User: The target is a Deinococcus glyoxalase-related domain-containing protein: MNSDPQSVRDVKARARAIHDELKRQGHADVAYGNCLHQVAVQDGYRNWHTYSAKLRADAGLSKVKRTA
The starting nanobody is: QVQLQESGGGLVQAGGSLRLSCAASGTLDDMISDGWYRQAPGKERELVASILFGGMLSYADSVKGRFTISRDNAKNTVYLQMNSLKPEDTAVYYCAVLYQDRGPGREVRSYWGQGTQVTVSS

Structure prediction before any mutation:
């Protein structure tokens, strides 16, 4: 069961694309978690935990605005 | 957009040293990696050394202890210091930058230099 909001899924897809390309180019030591961290840093956050929490909070706020 | 210019290749005797430079033009805000690759005639291109995520260093086993990758951010330039060169290191050396664009889809893109020849004579 995937309960991730679309915003979280989109960021995970970015990290997956980076991971896949780095492996294709011969970077065998790179973990998917490194790529999540990189995407979080690119978007101005300290780490993936902080970024995903923000994305989830924003998704909850957006749902409240639409139902009002 | 990024343009890459390699320099520093040449002919050197075994045991010698060379320093390659790769100057980049353009913004690198979303850069994922700087890397040096090499391709000998009739061989597949192989990763030699890289800087991932602005700090994680990686080297091919065949060059560990002999080659050092580094970056000067003020000059937007990545270097490969090659010491204790061997005839097996003879190849065209390419620098490459991997980055994620900011357009729709956030595509992962790579840019490559035109290459610089390194020839190590025995």
């Amino acid at each position: 069961m995937n309960s991730d909001p679309q915003s979280v899924r989109d960021v995970k897809a970015r990290a997956r694309a980076i991971h896949d390309e780095l492996k294709r180019q011969g970077h065998a030591d790179v973990a998917y978690g490194n790529c999540l961290h990189q995407v979080a840093v690119q978007d101005g956050y300290r780490n993936w935990h902080t970024y995903s929490a923000k994305l989830r909070a924003d998704a909850g706020l957006s749902k409240v605005k639409r139902t009002a | 957009q990024v343009q890459l210019q390699e320099s520093g290749g040449g002919l050197v005797q075994a045991g010698g040293s060379l320093r390659l430079s790769c100057a980049a033009s353009g913004t690198l805000d979303d850069m994922i990696s700087d890397g040096w690759y090499r391709q000998a005639p009739g061989k597949e291109r192989e990763l030699v050394a890289s800087i991932l995520f602005g700090g994680m260093l990686s080297y091919a086993d065949s060059v560990k202890g002999r080659f050092t990758i580094s970056r000067d951010n003020a000059k937007n330039t990545v270097y490969l210091q090659m010491n204790s060169l061997k005839p097996e290191d003879t190849a065209v050396y390419y620098c490459a930058v991997l980055y994620q664009d900011r357009g729709p889809g956030r595509e992962v893109r790579s840019y490559w230099g035109q290459g610089t020849q390194v020839t190590v004579s025995s």
Where does it sit?

Expert: Against a helical surface including target Arg14, Ile18, Glu21, Leu22, Gln25, Gln38 and Gln42, and a loop carrying His27, Asp29 and Val30. All structures and binding effects here are computed, not measured. Numbering is sequential, without an antibody scheme. Mutations are always in the binder, and the residues they touch belong to the target.

User: What does Q100T do? In CDR3, Gln100 lies against target Arg14 and Ile18.

Expert: Predicted binding is stronger, making this variant the incumbent. Thr100 trades those contacts for a hydrogen bond to target Gln42, which its short, hydroxyl-bearing side chain seems to suit.

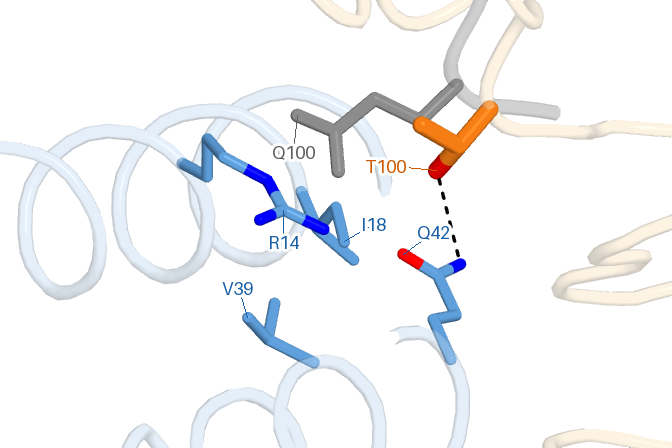
Q100T near target Arg14, Ile18 and Gln42, with the old side chain gray, the new orange and target residues blue. Only one of the repeated predictions is pictured each time, with dashes for its possible hydrogen bonds; a bond that most other predictions lack is treated as absent in the text.

User: Next come R106K, V108L and S110N. Arg106 forms a salt bridge with target Asp43 beside like-charged Arg14, Val108 touches Ala17, Ile18 and Glu21, and Ser110 has no steady partner.

Expert: Computed binding goes up, and all three carry forward. Lys106 and Leu108 keep the same partners, while Asn110 hydrogen-bonds to target Glu21 and Gln25. Those bonds may help, though no mutation is isolated.

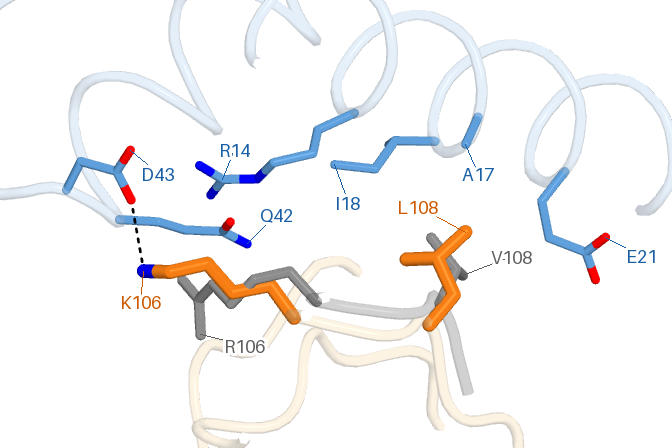
V108L and R106K near target Arg14, Ile18, Glu21 and Asp43.

User: And D30N, L52R and R102N? Asp30 touches target Gln42, CDR2's Leu52 touches His27, and Arg102 has no steady contact.

Expert: Predicted binding is about unchanged, so the incumbent stays. Arg52 gains a salt bridge to target Asp29, but binder Met31 loses its backbone bond to Gln38. Gains and losses may cancel.

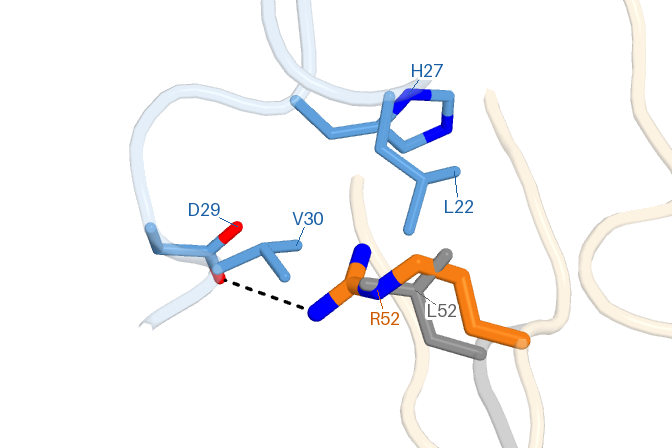
L52R near target Leu22, His27, Asp29 and Val30.

User: What about M31V, L98Y and L108T? Met31 has that backbone bond, Leu98 rests on target Glu21 and Leu22, and Leu108 covers Ala17, Ile18 and Glu21.

Expert: The variant scores level with the incumbent and is not kept. Val31 preserves the bond, which needs no particular side chain. Tyr98 keeps both partners, while Thr108 only grazes target Ile18.

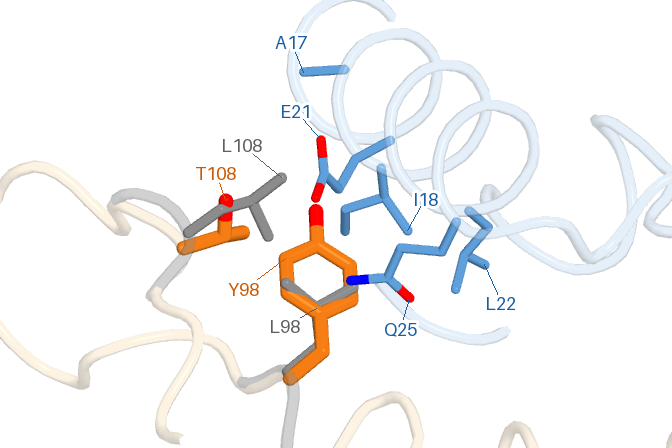
L98Y and L108T near target Ala17, Ile18, Glu21 and Leu22.

User: In CDR1, Ser33 just brushes target Leu22 and Gln25. How does S33Y fare?

Expert: Predicted binding is much weaker. Tyr33 meets target Leu22, Gln25 and His27 and hydrogen-bonds to Gln25, so the contacts don't explain the drop. The ring may be too bulky here.

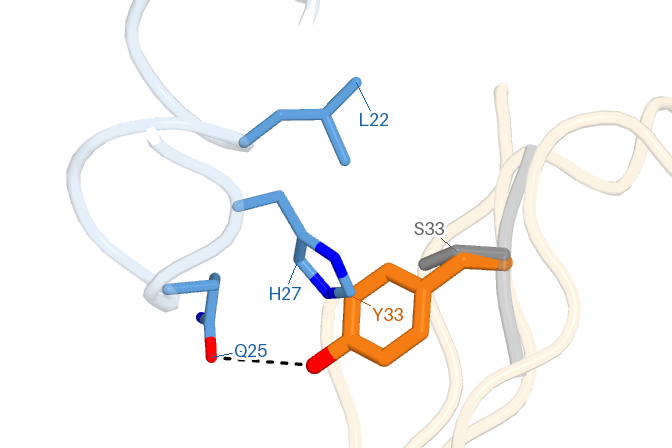
S33Y near target Leu22, Gln25 and His27.

User: What if L98H replaces the leucine against target Glu21 and Leu22?

Expert: Computed binding falls sharply. His98 leaves both to hydrogen-bond with target Gln25, and binder Asn110 loses its own bond to that residue. Nonpolar contact with Leu22, which tyrosine retains, probably matters.

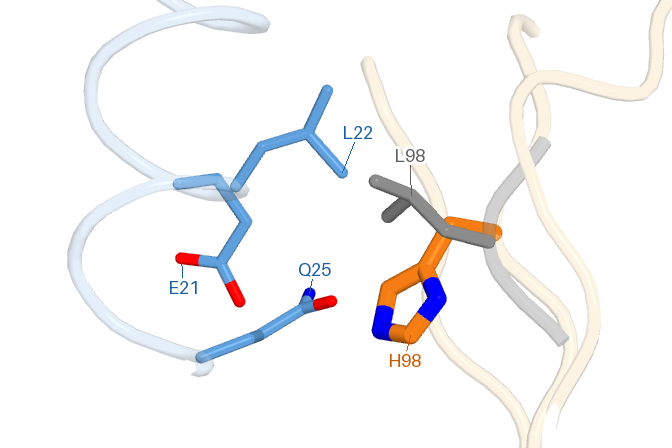
L98H near target Glu21, Leu22 and Gln25.

User: How about T100A, K106Y and N110T? Thr100 bonds to target Gln42, Lys106 to Asp43, and Asn110 to Glu21 and Gln25.

Expert: This scores below the incumbent. Ala100 cannot make threonine's bond, Tyr106 swaps the salt bridge for a hydrogen bond to target Gln42, and Thr110 holds only Gln25. Any of these losses could contribute.

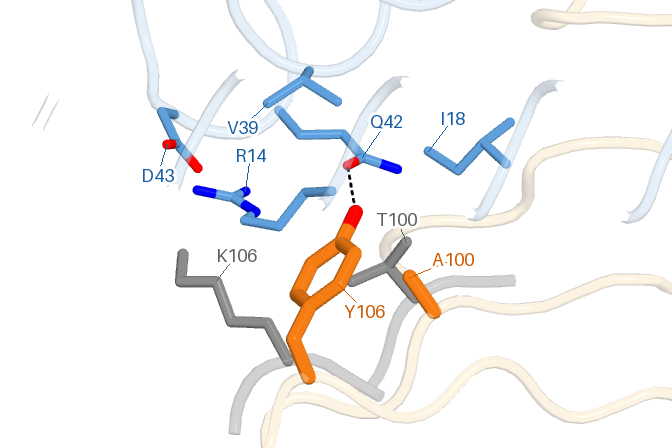
K106Y and T100A near target Arg14, Gln42 and Asp43.

User: Does N110Q alone matter, given Asn110's bonds to target Glu21 and Gln25?

Expert: Computed binding hardly moves, and Asn110 stays. Gln110 holds only target Gln25, and binder Lys106 loses its salt bridge, suggesting that neither lost contact is essential.

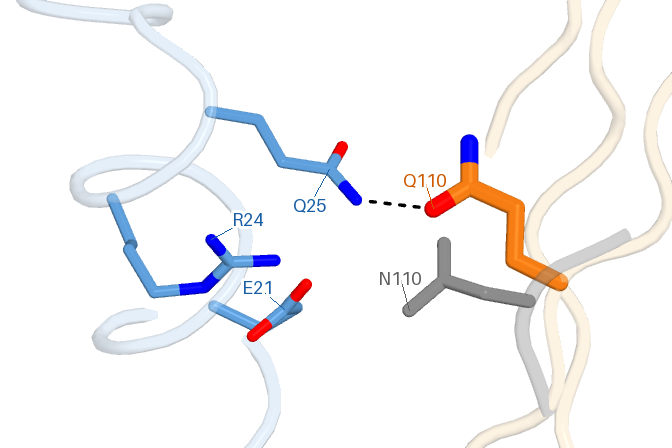
N110Q near target Glu21, Arg24 and Gln25.

User: Consider S33L, F53G and N110D. Ser33 grazes target Leu22 and Gln25, Phe53 nestles among Leu22, Val30, Asn34 and Gln38, and Asn110 bonds to Glu21 and Gln25.

Expert: Predicted binding is far weaker, with no reliable placement of the nanobody. Removing the ring, enlarging residue 33 and putting an acid near target Glu21 are all plausible causes.

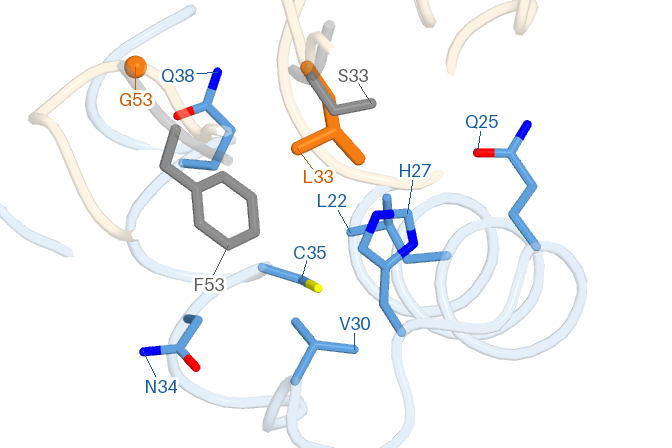
F53G and S33L laid onto the earlier pose, near target Leu22, Gln25, Val30 and Gln38.

User: Ser50 hydrogen-bonds to target His27. What happens with S50T?

Expert: It scores about the same, leaving the incumbent in place. Thr50 keeps a hydroxyl and the bond, although binder Met31 loses its link to target Gln38.

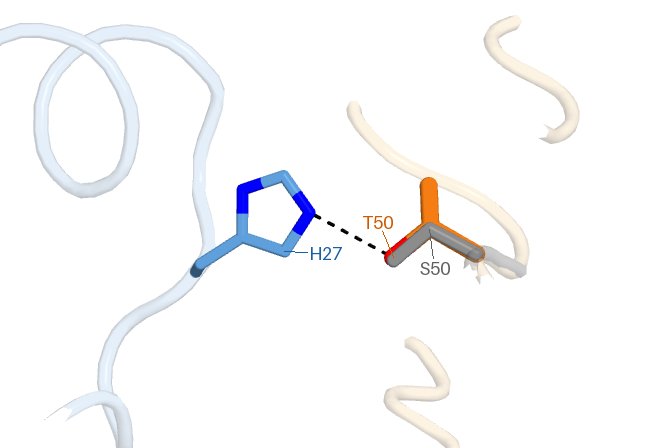
S50T beside target His27.

User: And D30E, L52R and L98R? The old residues touch target Gln42, His27, and Glu21 with Leu22, respectively.

Expert: Computed binding drops steeply, and the pose is uncertain. Since Arg52 is tolerated in an earlier variant, a charge at 98 beside target Leu22 is the likelier culprit, though Glu30 cannot be excluded.

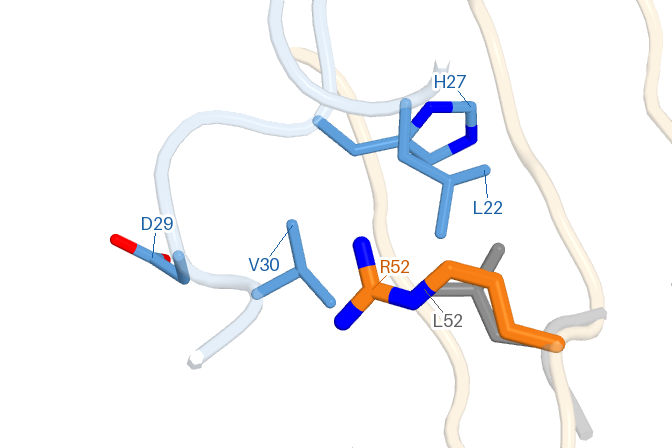
L52R laid onto the earlier pose, near target Leu22, His27, Asp29 and Val30.

User: What of D30S, S50E and F53I? Asp30 meets target Gln42, Ser50 bonds to His27, and Phe53 sits against Leu22, Val30, Asn34 and Gln38.

Expert: The variant scores far below the incumbent and docks differently. Ser30 bonds to target His27, Glu50 pairs with Arg14, and Ile53 merely skims Glu21. Together the mutations seem to undo the original anchoring.

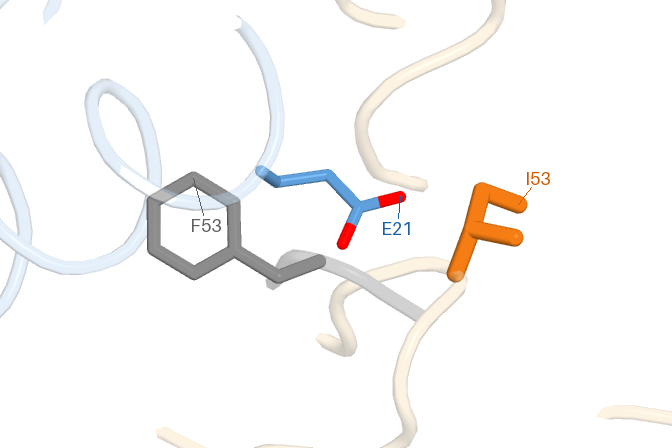
F53I near target Glu21, with the old binder laid onto the new pose.

User: How do L52Q, S58H and N110Q do? Leu52 touches target His27, Ser58 has no steady partner, and Asn110 bonds to Glu21 and Gln25.

Expert: Predicted binding is much weaker. Gln52 bonds to target His27 and His58 to the Gly26 backbone, but binder Phe53 loses Leu22 and Val30. N110Q alone is neutral, so the CDR2 mutations probably disturb the ring's packing.

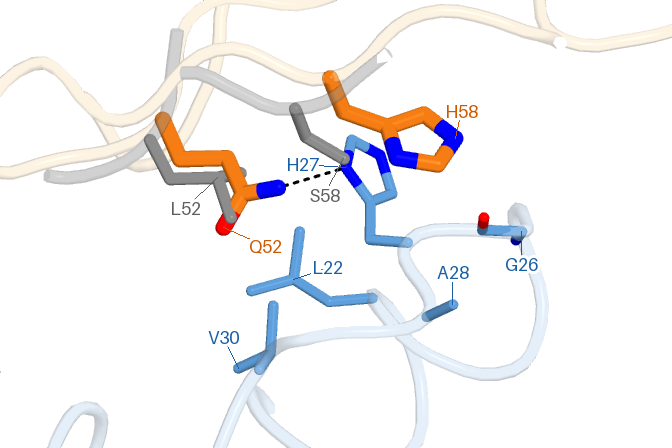
L52Q and S58H near target Leu22, Gly26, His27 and Val30.

User: What about M31L, L52R and S58A? Met31's backbone bonds to target Gln38, Leu52 touches His27, and Ser58 lacks steady contacts.

Expert: Computed binding goes up, and this becomes the incumbent. Arg52 hydrogen-bonds to target His27, touches Val30 and forms a salt bridge with Asp29, which Ala58 grazes. Leu31 keeps the backbone bond. Binder Tyr37 gains bonds to His27 and the Gln25 backbone, while Ser50 loses its bond. Arginine complements this loop, but its mixed earlier outcomes suggest the accompanying mutations matter.

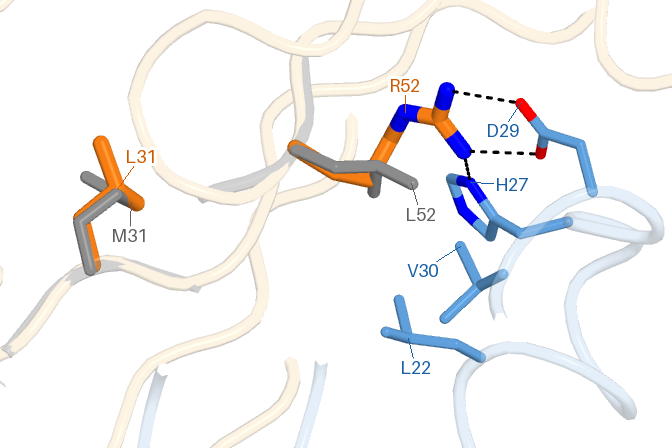
L52R and M31L, with target Leu22, His27, Asp29 and Val30.

User: Now F53W, L98V and T100L? Phe53 contacts target Leu22, Val30, Asn34 and Gln38, Leu98 covers Glu21 and Leu22, and Thr100 bonds to Gln42.

Expert: This scores far below the incumbent. Trp53 adds target Cys35, but Val98 makes only glancing contact, and Leu100 exchanges the Gln42 bond for Arg14 and Ile18. The CDR3 losses may be responsible, though tryptophan isn't tested alone.

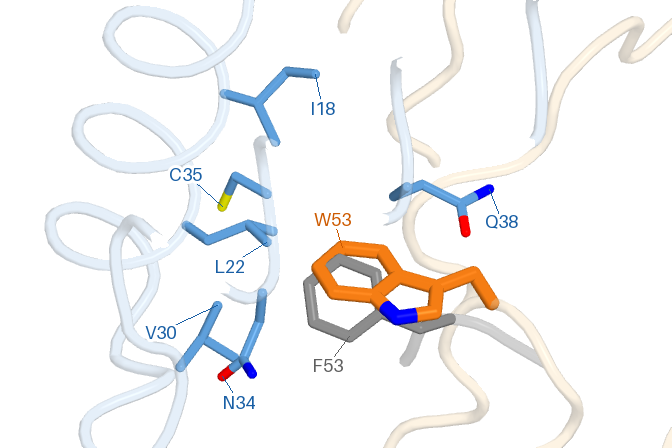
F53W near target Leu22, Val30, Asn34, Cys35 and Gln38.

User: And D30V, S50P and F53L? Asp30 touches target Gln42, Ser50 now only brushes His27, and Phe53 holds its patch around Leu22 and Val30.

Expert: Computed binding goes down heavily, and no dependable pose emerges. Proline may distort the strand, and leucine may not replace the ring's broad surface.

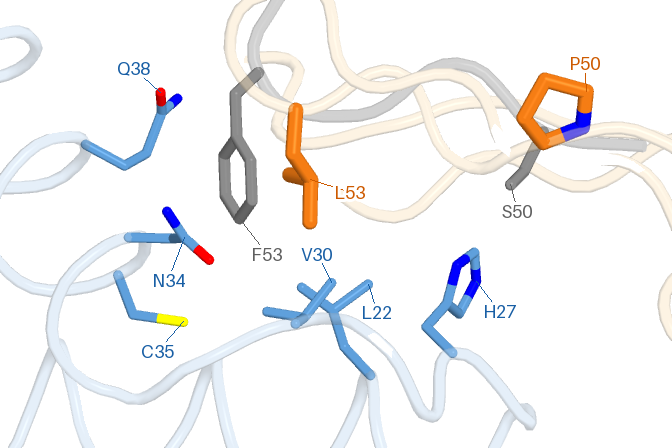
F53L and S50P laid onto the earlier pose, near target Leu22, His27, Val30 and Gln38.

User: What do S33Y, F53Y and L98P do? Ser33 skims target Leu22, Gln25 and His27, while Phe53 and Leu98 both press against Leu22.

Expert: Predicted binding is far weaker, with the docking unresolved. S33Y is already costly alone, so this says little about Tyr53 or Pro98.

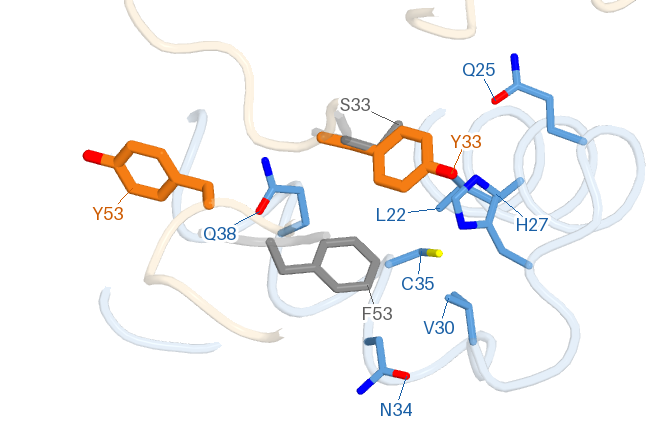
F53Y and S33Y laid onto the earlier pose, near target Leu22, Gln25, His27 and Val30.

User: Which design comes out best, and what does this target want?

Expert: The best carries M31L, L52R, S58A, Q100T, R106K, V108L and S110N: QVQLQESGGGLVQAGGSLRLSCAASGTLDDLISDGWYRQAPGKERELVASIRFGGMLAYADSVKGRFTISRDNAKNTVYLQMNSLKPEDTAVYYCAVLYTDRGPGKELRNYWGQGTQVTVSS

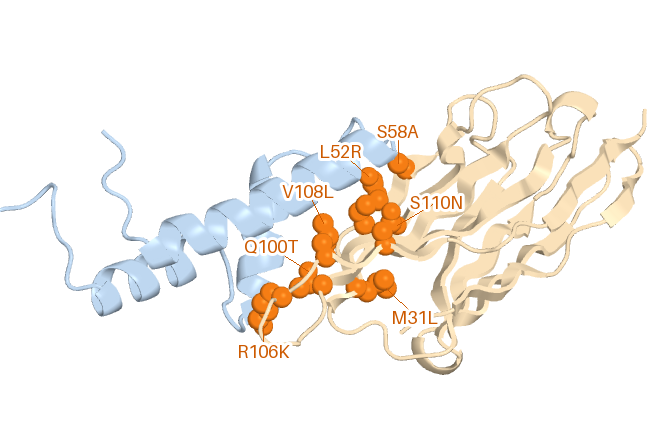
The final complex, target pale blue and binder pale orange, with side chains that differ from the start as orange spheres.

Its predicted binding is far stronger than the starting design's, with a confidently modelled interface.

The predictions favor nonpolar cover for target Leu22 from binder Phe53 and Leu98, with Ile32 and Leu108 against target Ile18. Around that core they favor polar partners: Thr100 for target Gln42, an amide at 110 for Gln25, and Tyr37 and Arg52 for His27, with the arginine also pairing with Asp29. Binder position 31 bonds through its backbone and appears tolerant, and serine or threonine fits at 50.

They disfavor tyrosine at binder position 33 and histidine at 98. Replacing Phe53 or putting a charge at 98 also looks risky, though that evidence comes only from combined mutations. Extra hydrogen bonds do not appear to repay a disturbed core.